Designing a nanobody against a STAS domain

Our target is a STAS domain-containing protein from a Calditrichota bacterium.

Target sequence: MEFSYHQTGEVVQVKICGEVGQENIPELMKQMRLLLTKDFREVVFDLTEVPGITSAMIGKFLMFYKNTAARGIRMRIKGVNKGIYGYFQTLRINELFPVEP

Starting nanobody, numbered sequentially along its chain: QVQLVESGGGLVQAGGSLRLSCAASGSVSDIFFTGWYRQAPGKERELVAAIFPEDGETYYADSVKGRFTISRDNAKNTVYLQMNSLKPEDTAVYYCAARLNTERGPYWGQGTQVTVSS

The two are predicted to dock like this:
Amino acid sequence: MEFSYHQTGEVVQVKICGEVGQENIPELMKQMRLLLTKDFREVVFDLTEVPGITSAMIGKFLMFYKNTAARGIRMRIKGVNKGIYGYFQTLRINELFPVEP
Amino acid sequence: QVQLVESGGGLVQAGGSLRLSCAASGSVSDIFFTGWYRQAPGKERELVAAIFPEDGETYYADSVKGRFTISRDNAKNTVYLQMNSLKPEDTAVYYCAARLNTERGPYWGQGTQVTVSS
Repeated sequence: MEFSYHQTGEVVQVKICGEVGQENIPELMKQMRLLLTKDFREVVFDLTEVPGITSAMIGKFLMFYKNTAARGIRMRIKGVNKGIYGYFQTLRINELFPVEP
Repeated sequence: QVQLVESGGGLVQAGGSLRLSCAASGSVSDIFFTGWYRQAPGKERELVAAIFPEDGETYYADSVKGRFTISRDNAKNTVYLQMNSLKPEDTAVYYCAARLNTERGPYWGQGTQVTVSS
């Protein structure tokens, strides 16, 4: 798993690359926690290079959403493949924040 | 909202130690993290150390790892930065900052000067 970000104004773009298995969840949590120390109004997760997602990863996105929503920060996910998109729809996650192919 | 008051800065010789304190008041139970930042003349403010009260996890910038220790006294709502083996390049104004779980921050203290003489 690779995690990189770029901030332009008040928008943070986060790119995640590669498969995110259970062994990568601690690093994902650390990176998400460090993002929450920074000042921004919107975060966009780009999952274009993520082939699959686990329930543990979805749980971390939900925890991150709760933290950002509590602070008035907008969150969205883009670049999900058909499998991931369908998984998010089944869990109704797209009703909490935008999820786009 | 949170108010932060720093103390403990001063002048010290290289190799010496200082302990900074950051006392918090207000919505202290809502604190997501408390961090120490520093700003040297002509440089940007940088995060030096942070502590997350939920689980006590800490973060350190590479330039201070092994020399600085952040800790928290929950009873006093005070965060400490123990600075050991100080170097002249540690000379800066040190700021305490906090972010809350439920409000956009950050909240900043007034800053405390740390000067390390060679």

Every structure and binding effect described here is computed, not measured.

We begin with Arg99→Lys in the binder's CDR3, where arginine lies against target Thr37 and Asp39 and hydrogen-bonds to the Thr37 backbone. The predicted effect on binding is neutral. Lysine bonds to the backbone of Leu36 and Lys38 instead, apparently an even trade. The starting design remains the running best.

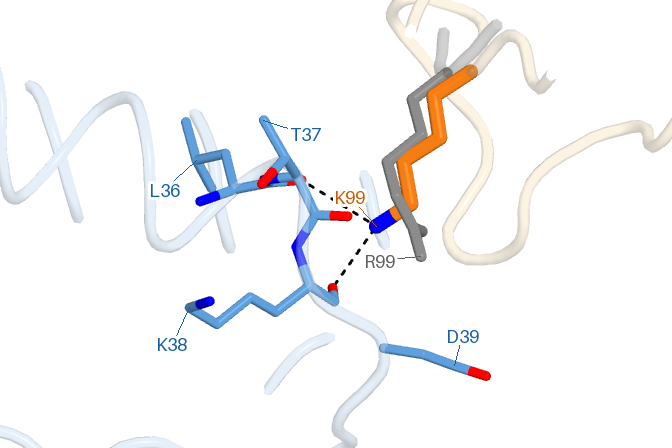
Arg99→Lys beside target Leu36, Thr37, Lys38 and Asp39, with the old side chain gray, the new one orange and target residues blue. Here and below, any dashes link polar atoms that lie close in one sampled model; the text counts only contacts that most of the models share.

Next comes Phe32→Asp/Glu54→Gly. In CDR1, Phe32 rests on target Leu36, and in CDR2, Glu54 forms a salt bridge with target Arg33. In the prediction, the pair appears to impair binding. The candidate cannot be placed reliably and is dropped. Losing either the hydrophobic contact or the charge pair could be responsible.

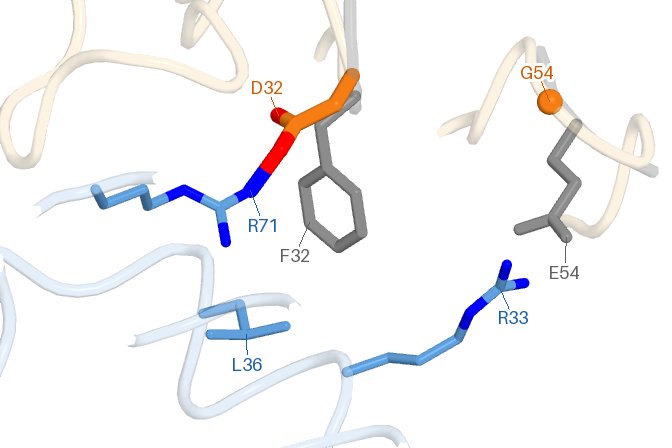
Phe32→Asp/Glu54→Gly with target Arg33, Leu36 and Arg71.

Now take Phe33→Tyr/Phe52→Pro. Both rings, in CDR1 and CDR2 respectively, touch target Thr37, and Phe52 also meets Arg33. After these replacements, the binder is predicted to bind far more loosely. Its position becomes uncertain, and we keep neither. Proline removes a ring and constrains the backbone, but this candidate cannot separate the two changes.

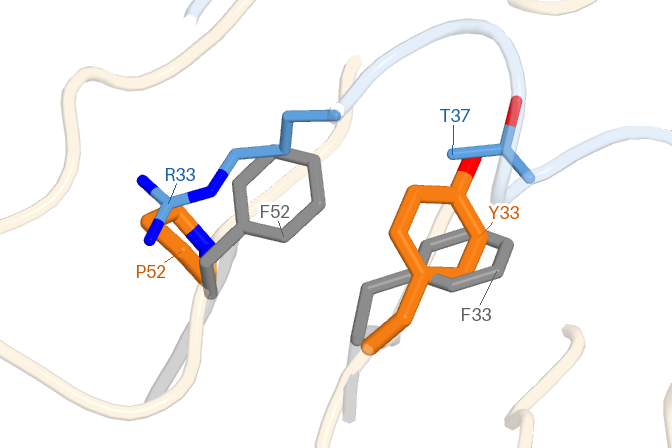
Phe33→Tyr/Phe52→Pro laid onto the earlier design's pose, with target Arg33 and Thr37.

Gly105→Arg changes a CDR3 residue that only grazes target Asp39. The computed effect on binding is favorable. Arginine makes a salt bridge with Asp39, and the binder's Glu103 backbone bonds to target Arg71, although Arg99 lets go of Thr37 and Glu57 of Arg33. A side chain that reaches Asp39 plausibly explains the gain. This becomes the running best.

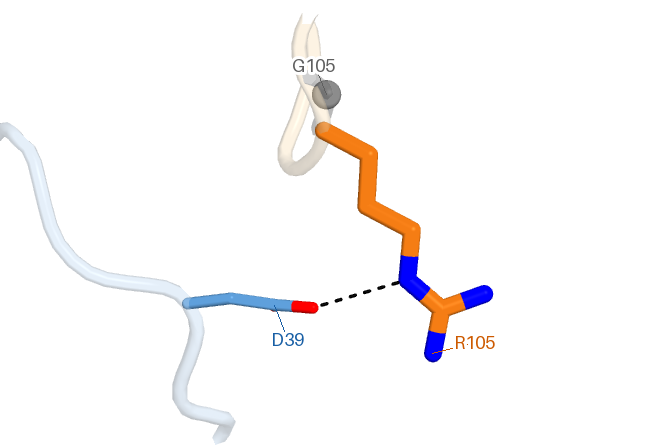
Gly105→Arg with target Asp39.

Next door we have Pro106→Thr, where proline has no lasting contact with the target. This replacement appears to impair predicted binding. Threonine finds no steady partner either, while the binder's Arg99 and Glu103 lose touch with target Arg71 and some earlier contacts return. Perhaps the loop settles differently without proline's stiffness. We keep proline.

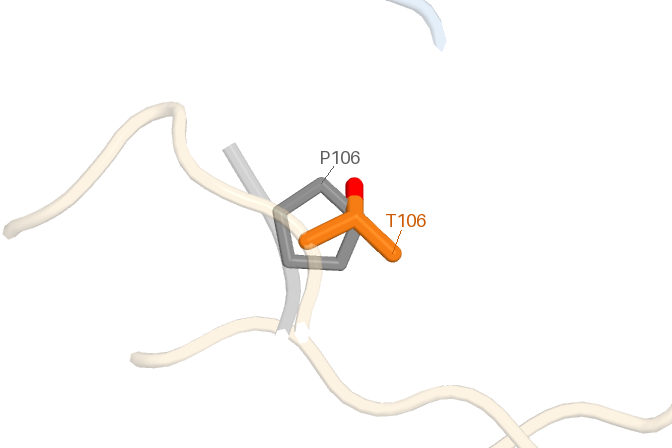
Pro106→Thr, with no target residue close enough to draw.

Consider Arg104→Met. This CDR3 arginine forms salt bridges with target Glu10 and Asp39 and lies along Arg41, despite their like charges. After the replacement, the model expects much looser binding. No dependable arrangement of the complex emerges. Methionine offers length without charge, which suggests that pairing with the acidic residues is what matters. Arg104 stays.

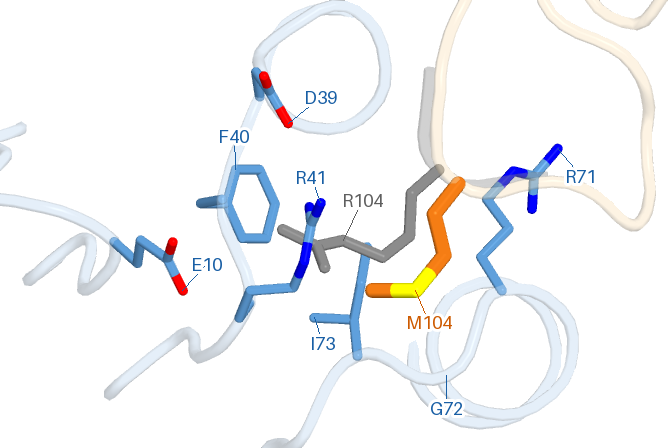
Arg104→Met among target Glu10, Asp39, Phe40, Arg41, Arg71 and Ile73.

Now we combine Arg99→Lys/Pro106→Thr. In the running best, Arg99 bonds to the backbone of target Leu36 and presses against the similarly charged Arg71, while Pro106 has no steady partner. The predicted effect of the pair is favorable. Lysine lies along Leu36, Thr37 and Lys38 and forms a salt bridge with Asp39, which Arg104 and Arg105 release. Threonine hydrogen-bonds to Asp39 too.

Neither replacement helped alone, although lysine was tested before Arg105 arrived. They seem to cooperate, perhaps by reorganizing the loop around Asp39 and easing repulsion from Arg71. Both enter the running best.

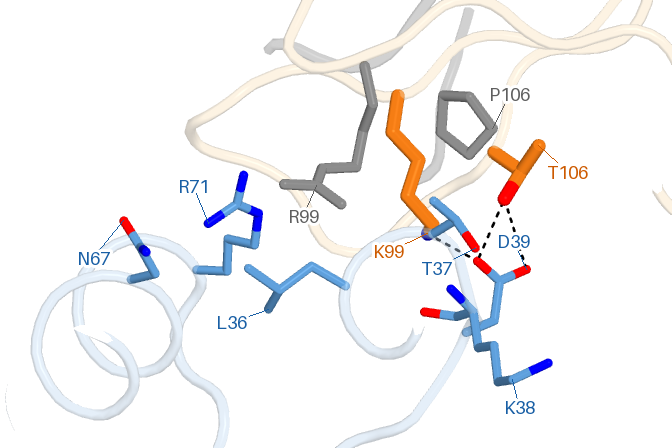
Arg99→Lys/Pro106→Thr with target Leu36, Thr37, Lys38, Asp39, Asn67 and Arg71.

Back in CDR1, Asp30→Ser changes a residue with no persistent target contact. It appears to have no effect on computed binding. Serine also stays clear of the target, which probably explains the indifference. We retain aspartate.

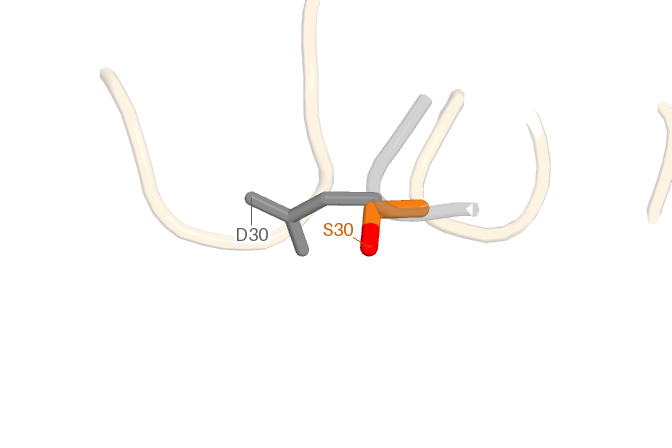
Asp30→Ser, with no target residue within drawing range.

Tyr59→Arg takes us to CDR2, where tyrosine leans on target Lys30 and Leu34. After this replacement, the binder is predicted to bind much as before. Arginine covers the same residues, though it brings positive charge near Lys30. Its long side chain may stand in adequately for the ring. The running best keeps tyrosine.

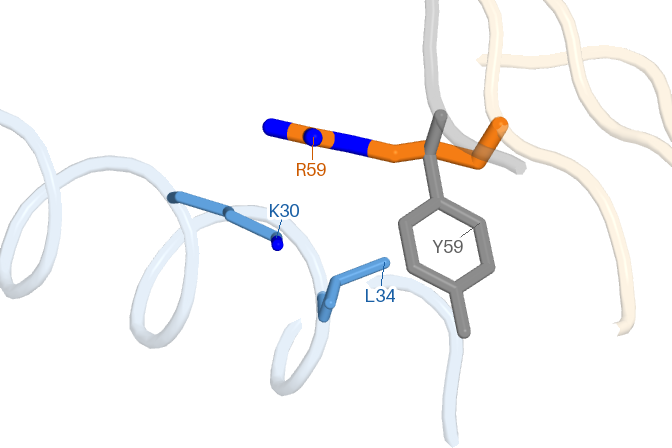
Tyr59→Arg with target Lys30 and Leu34.

With Phe32→Tyr, we return to the binder ring resting on target Leu36. The modelled effect on binding is neutral. Tyrosine preserves that contact and adds a hydrogen bond to the Arg33 backbone, which may merely repay the cost of taking its hydroxyl out of water. Phenylalanine stays.

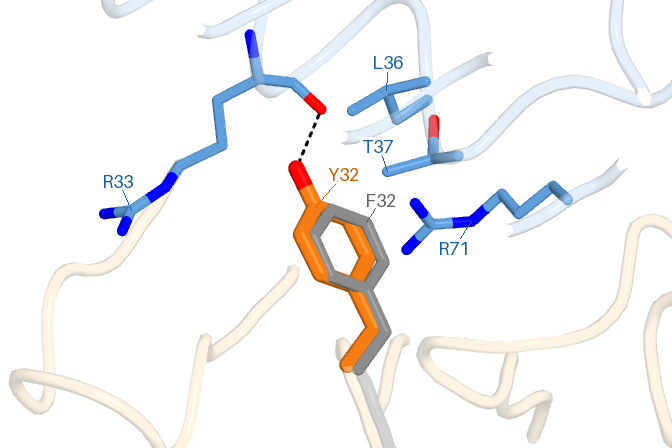
Phe32→Tyr with target Arg33, Leu36, Thr37 and Arg71.

Next is Asp55→Glu/Thr106→Asn. In CDR2, Asp55 forms a salt bridge with target Arg33, while Thr106 hydrogen-bonds to Asp39. The pair appears to leave predicted binding unchanged. Glu55 only brushes Arg33, and the binder's Glu54 and Glu57 lose their bridges to it. Meanwhile Asn106 bonds to the target's Thr37 backbone, Arg104 regains Asp39, and Glu103 regains Arg71. Gains and losses may cancel, and neither replacement is adopted.

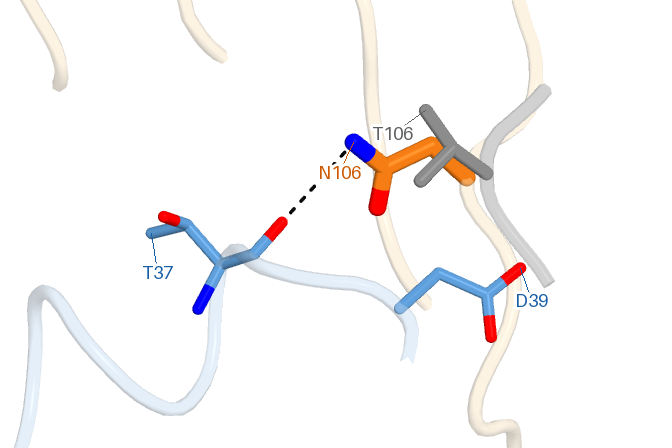
The Thr106→Asn replacement with target Thr37 and Asp39.

Now we try Phe52→Asp, at the binder ring that spans target Arg33 and Thr37. After this replacement, binding is expected to be far weaker. The model cannot settle on a placement. Although aspartate could in principle pair with Arg33, it lacks the ring's broad nonpolar face and adds charge to an already acidic loop. It is discarded.

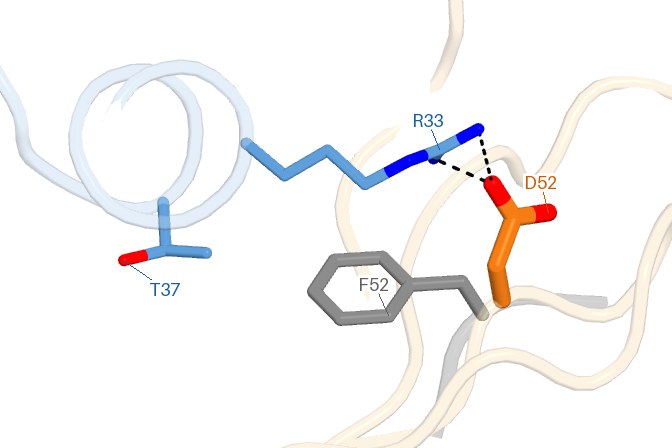
Phe52→Asp with target Arg33 and Thr37.

Phe52→Ile replaces that same ring, again starting from its contacts with Arg33 and Thr37. The predicted effect is strongly detrimental. Isoleucine still touches Arg33 but misses Thr37, and a new backbone bond from the binder's Leu100 to target Arg71 does not compensate. Hydrophobicity alone seems insufficient, so the ring's size and flat shape probably matter. Phe52 stays.

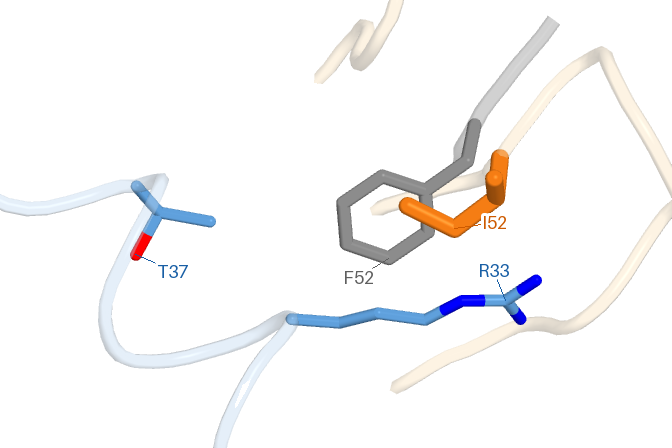
Phe52→Ile with target Arg33 and Thr37.

We turn to Arg105→Leu. In the running best, this arginine makes only glancing contact with target Asp39. The replacement appears to improve predicted binding. Leucine settles against Asp39, the binder's Lys99 gains hydrogen bonds to the backbone of Leu36 and Thr37, and Glu103 bonds again to Arg71. With Lys99 already pairing with Asp39, a snug fit may be worth more here than another charge. This is our new running best.

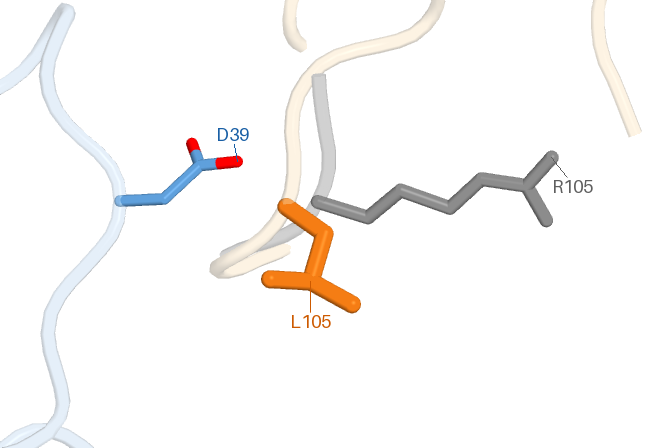
Arg105→Leu with target Asp39.

Leu105→Gly removes the side chain now lying against Asp39. After this replacement, the model expects looser binding. Glycine scarcely reaches Asp39, and Lys99 loses its backbone bonds to target Leu36 and Thr37, though it stays in contact. Since arginine also outdid glycine earlier, a substantial side chain here seems to help seat the loop. We keep leucine.

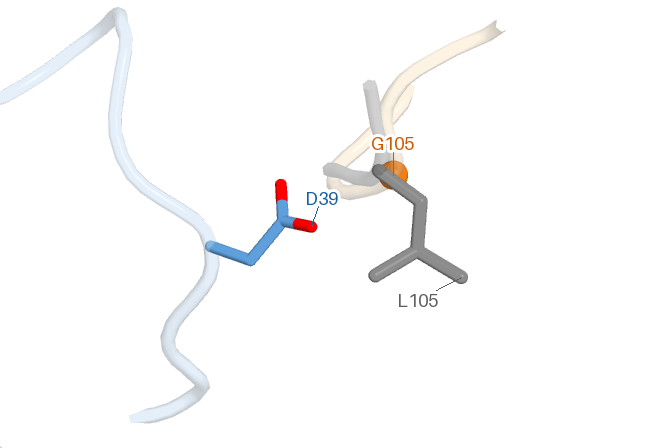
Leu105→Gly with target Asp39.

Asn101→Thr changes a CDR3 residue whose backbone hydrogen-bonds to target Arg71. The computed effect on binding is neutral. Threonine keeps the bond, as we might expect when the main chain makes it. The running best retains asparagine.

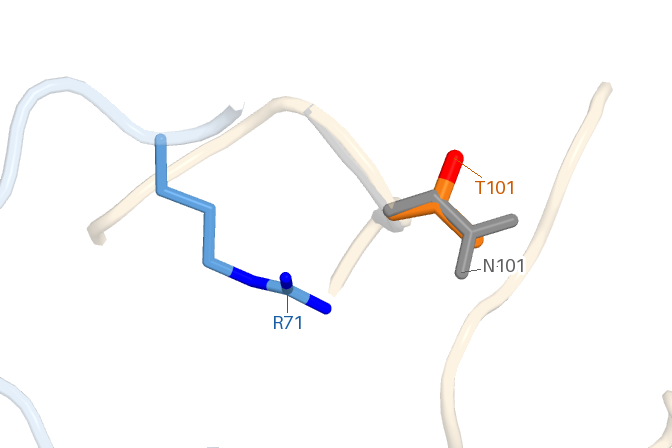
Asn101→Thr with target Arg71.

Now take Phe33→Tyr alone, at the CDR1 ring touching target Thr37. It appears to have no effect on predicted binding. Tyrosine holds the same contact, so the hydroxyl seems tolerated but unrewarded, and we keep phenylalanine. This also points to Phe52→Pro as the likelier source of the earlier pair's loss, though the background has since changed.

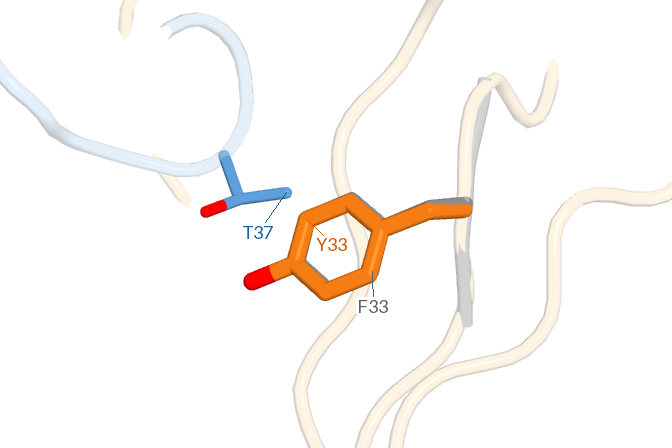
Phe33→Tyr with target Thr37.

The best design overall carries Arg99→Lys/Gly105→Leu/Pro106→Thr. It is predicted to bind far better than the start, with a confidently modelled interface.

Final sequence: QVQLVESGGGLVQAGGSLRLSCAASGSVSDIFFTGWYRQAPGKERELVAAIFPEDGETYYADSVKGRFTISRDNAKNTVYLQMNSLKPEDTAVYYCAAKLNTERLTYWGQGTQVTVSS

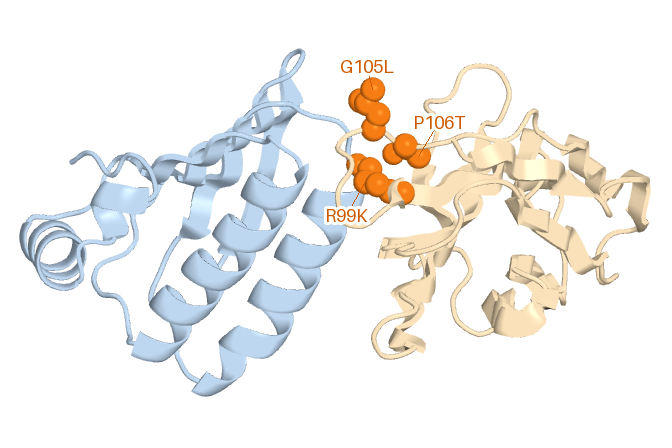
The final complex, with the target pale blue, the binder pale orange and the side chains that differ from the start as orange spheres.

So what does this target want? Along its helix, the predictions favor aromatic rings from the binder against Arg33, Leu36 and Thr37. Phe52 is the most demanding, while positions 32 and 33 accept phenylalanine or tyrosine. The binder's Glu54 and Asp55 pair with Arg33, although their individual worth is untested, and position 59 accepts tyrosine or arginine over Lys30 and Leu34.

At the target's loops, the predictions favor Arg104 reaching Glu10, and Lys99 and Thr106 together engaging Asp39, with lysine also bonding to the preceding backbone. Position 105 does best with leucine against Asp39, while the binder's backbone at 101 and 103 holds Arg71.

The predictions argue against giving up the ring at 52, removing the charge at 104, leaving glycine at 105, or introducing Phe32→Asp/Glu54→Gly. They also caution against judging neighboring replacements only one at a time, since Thr106 is favored here only in the company of Lys99.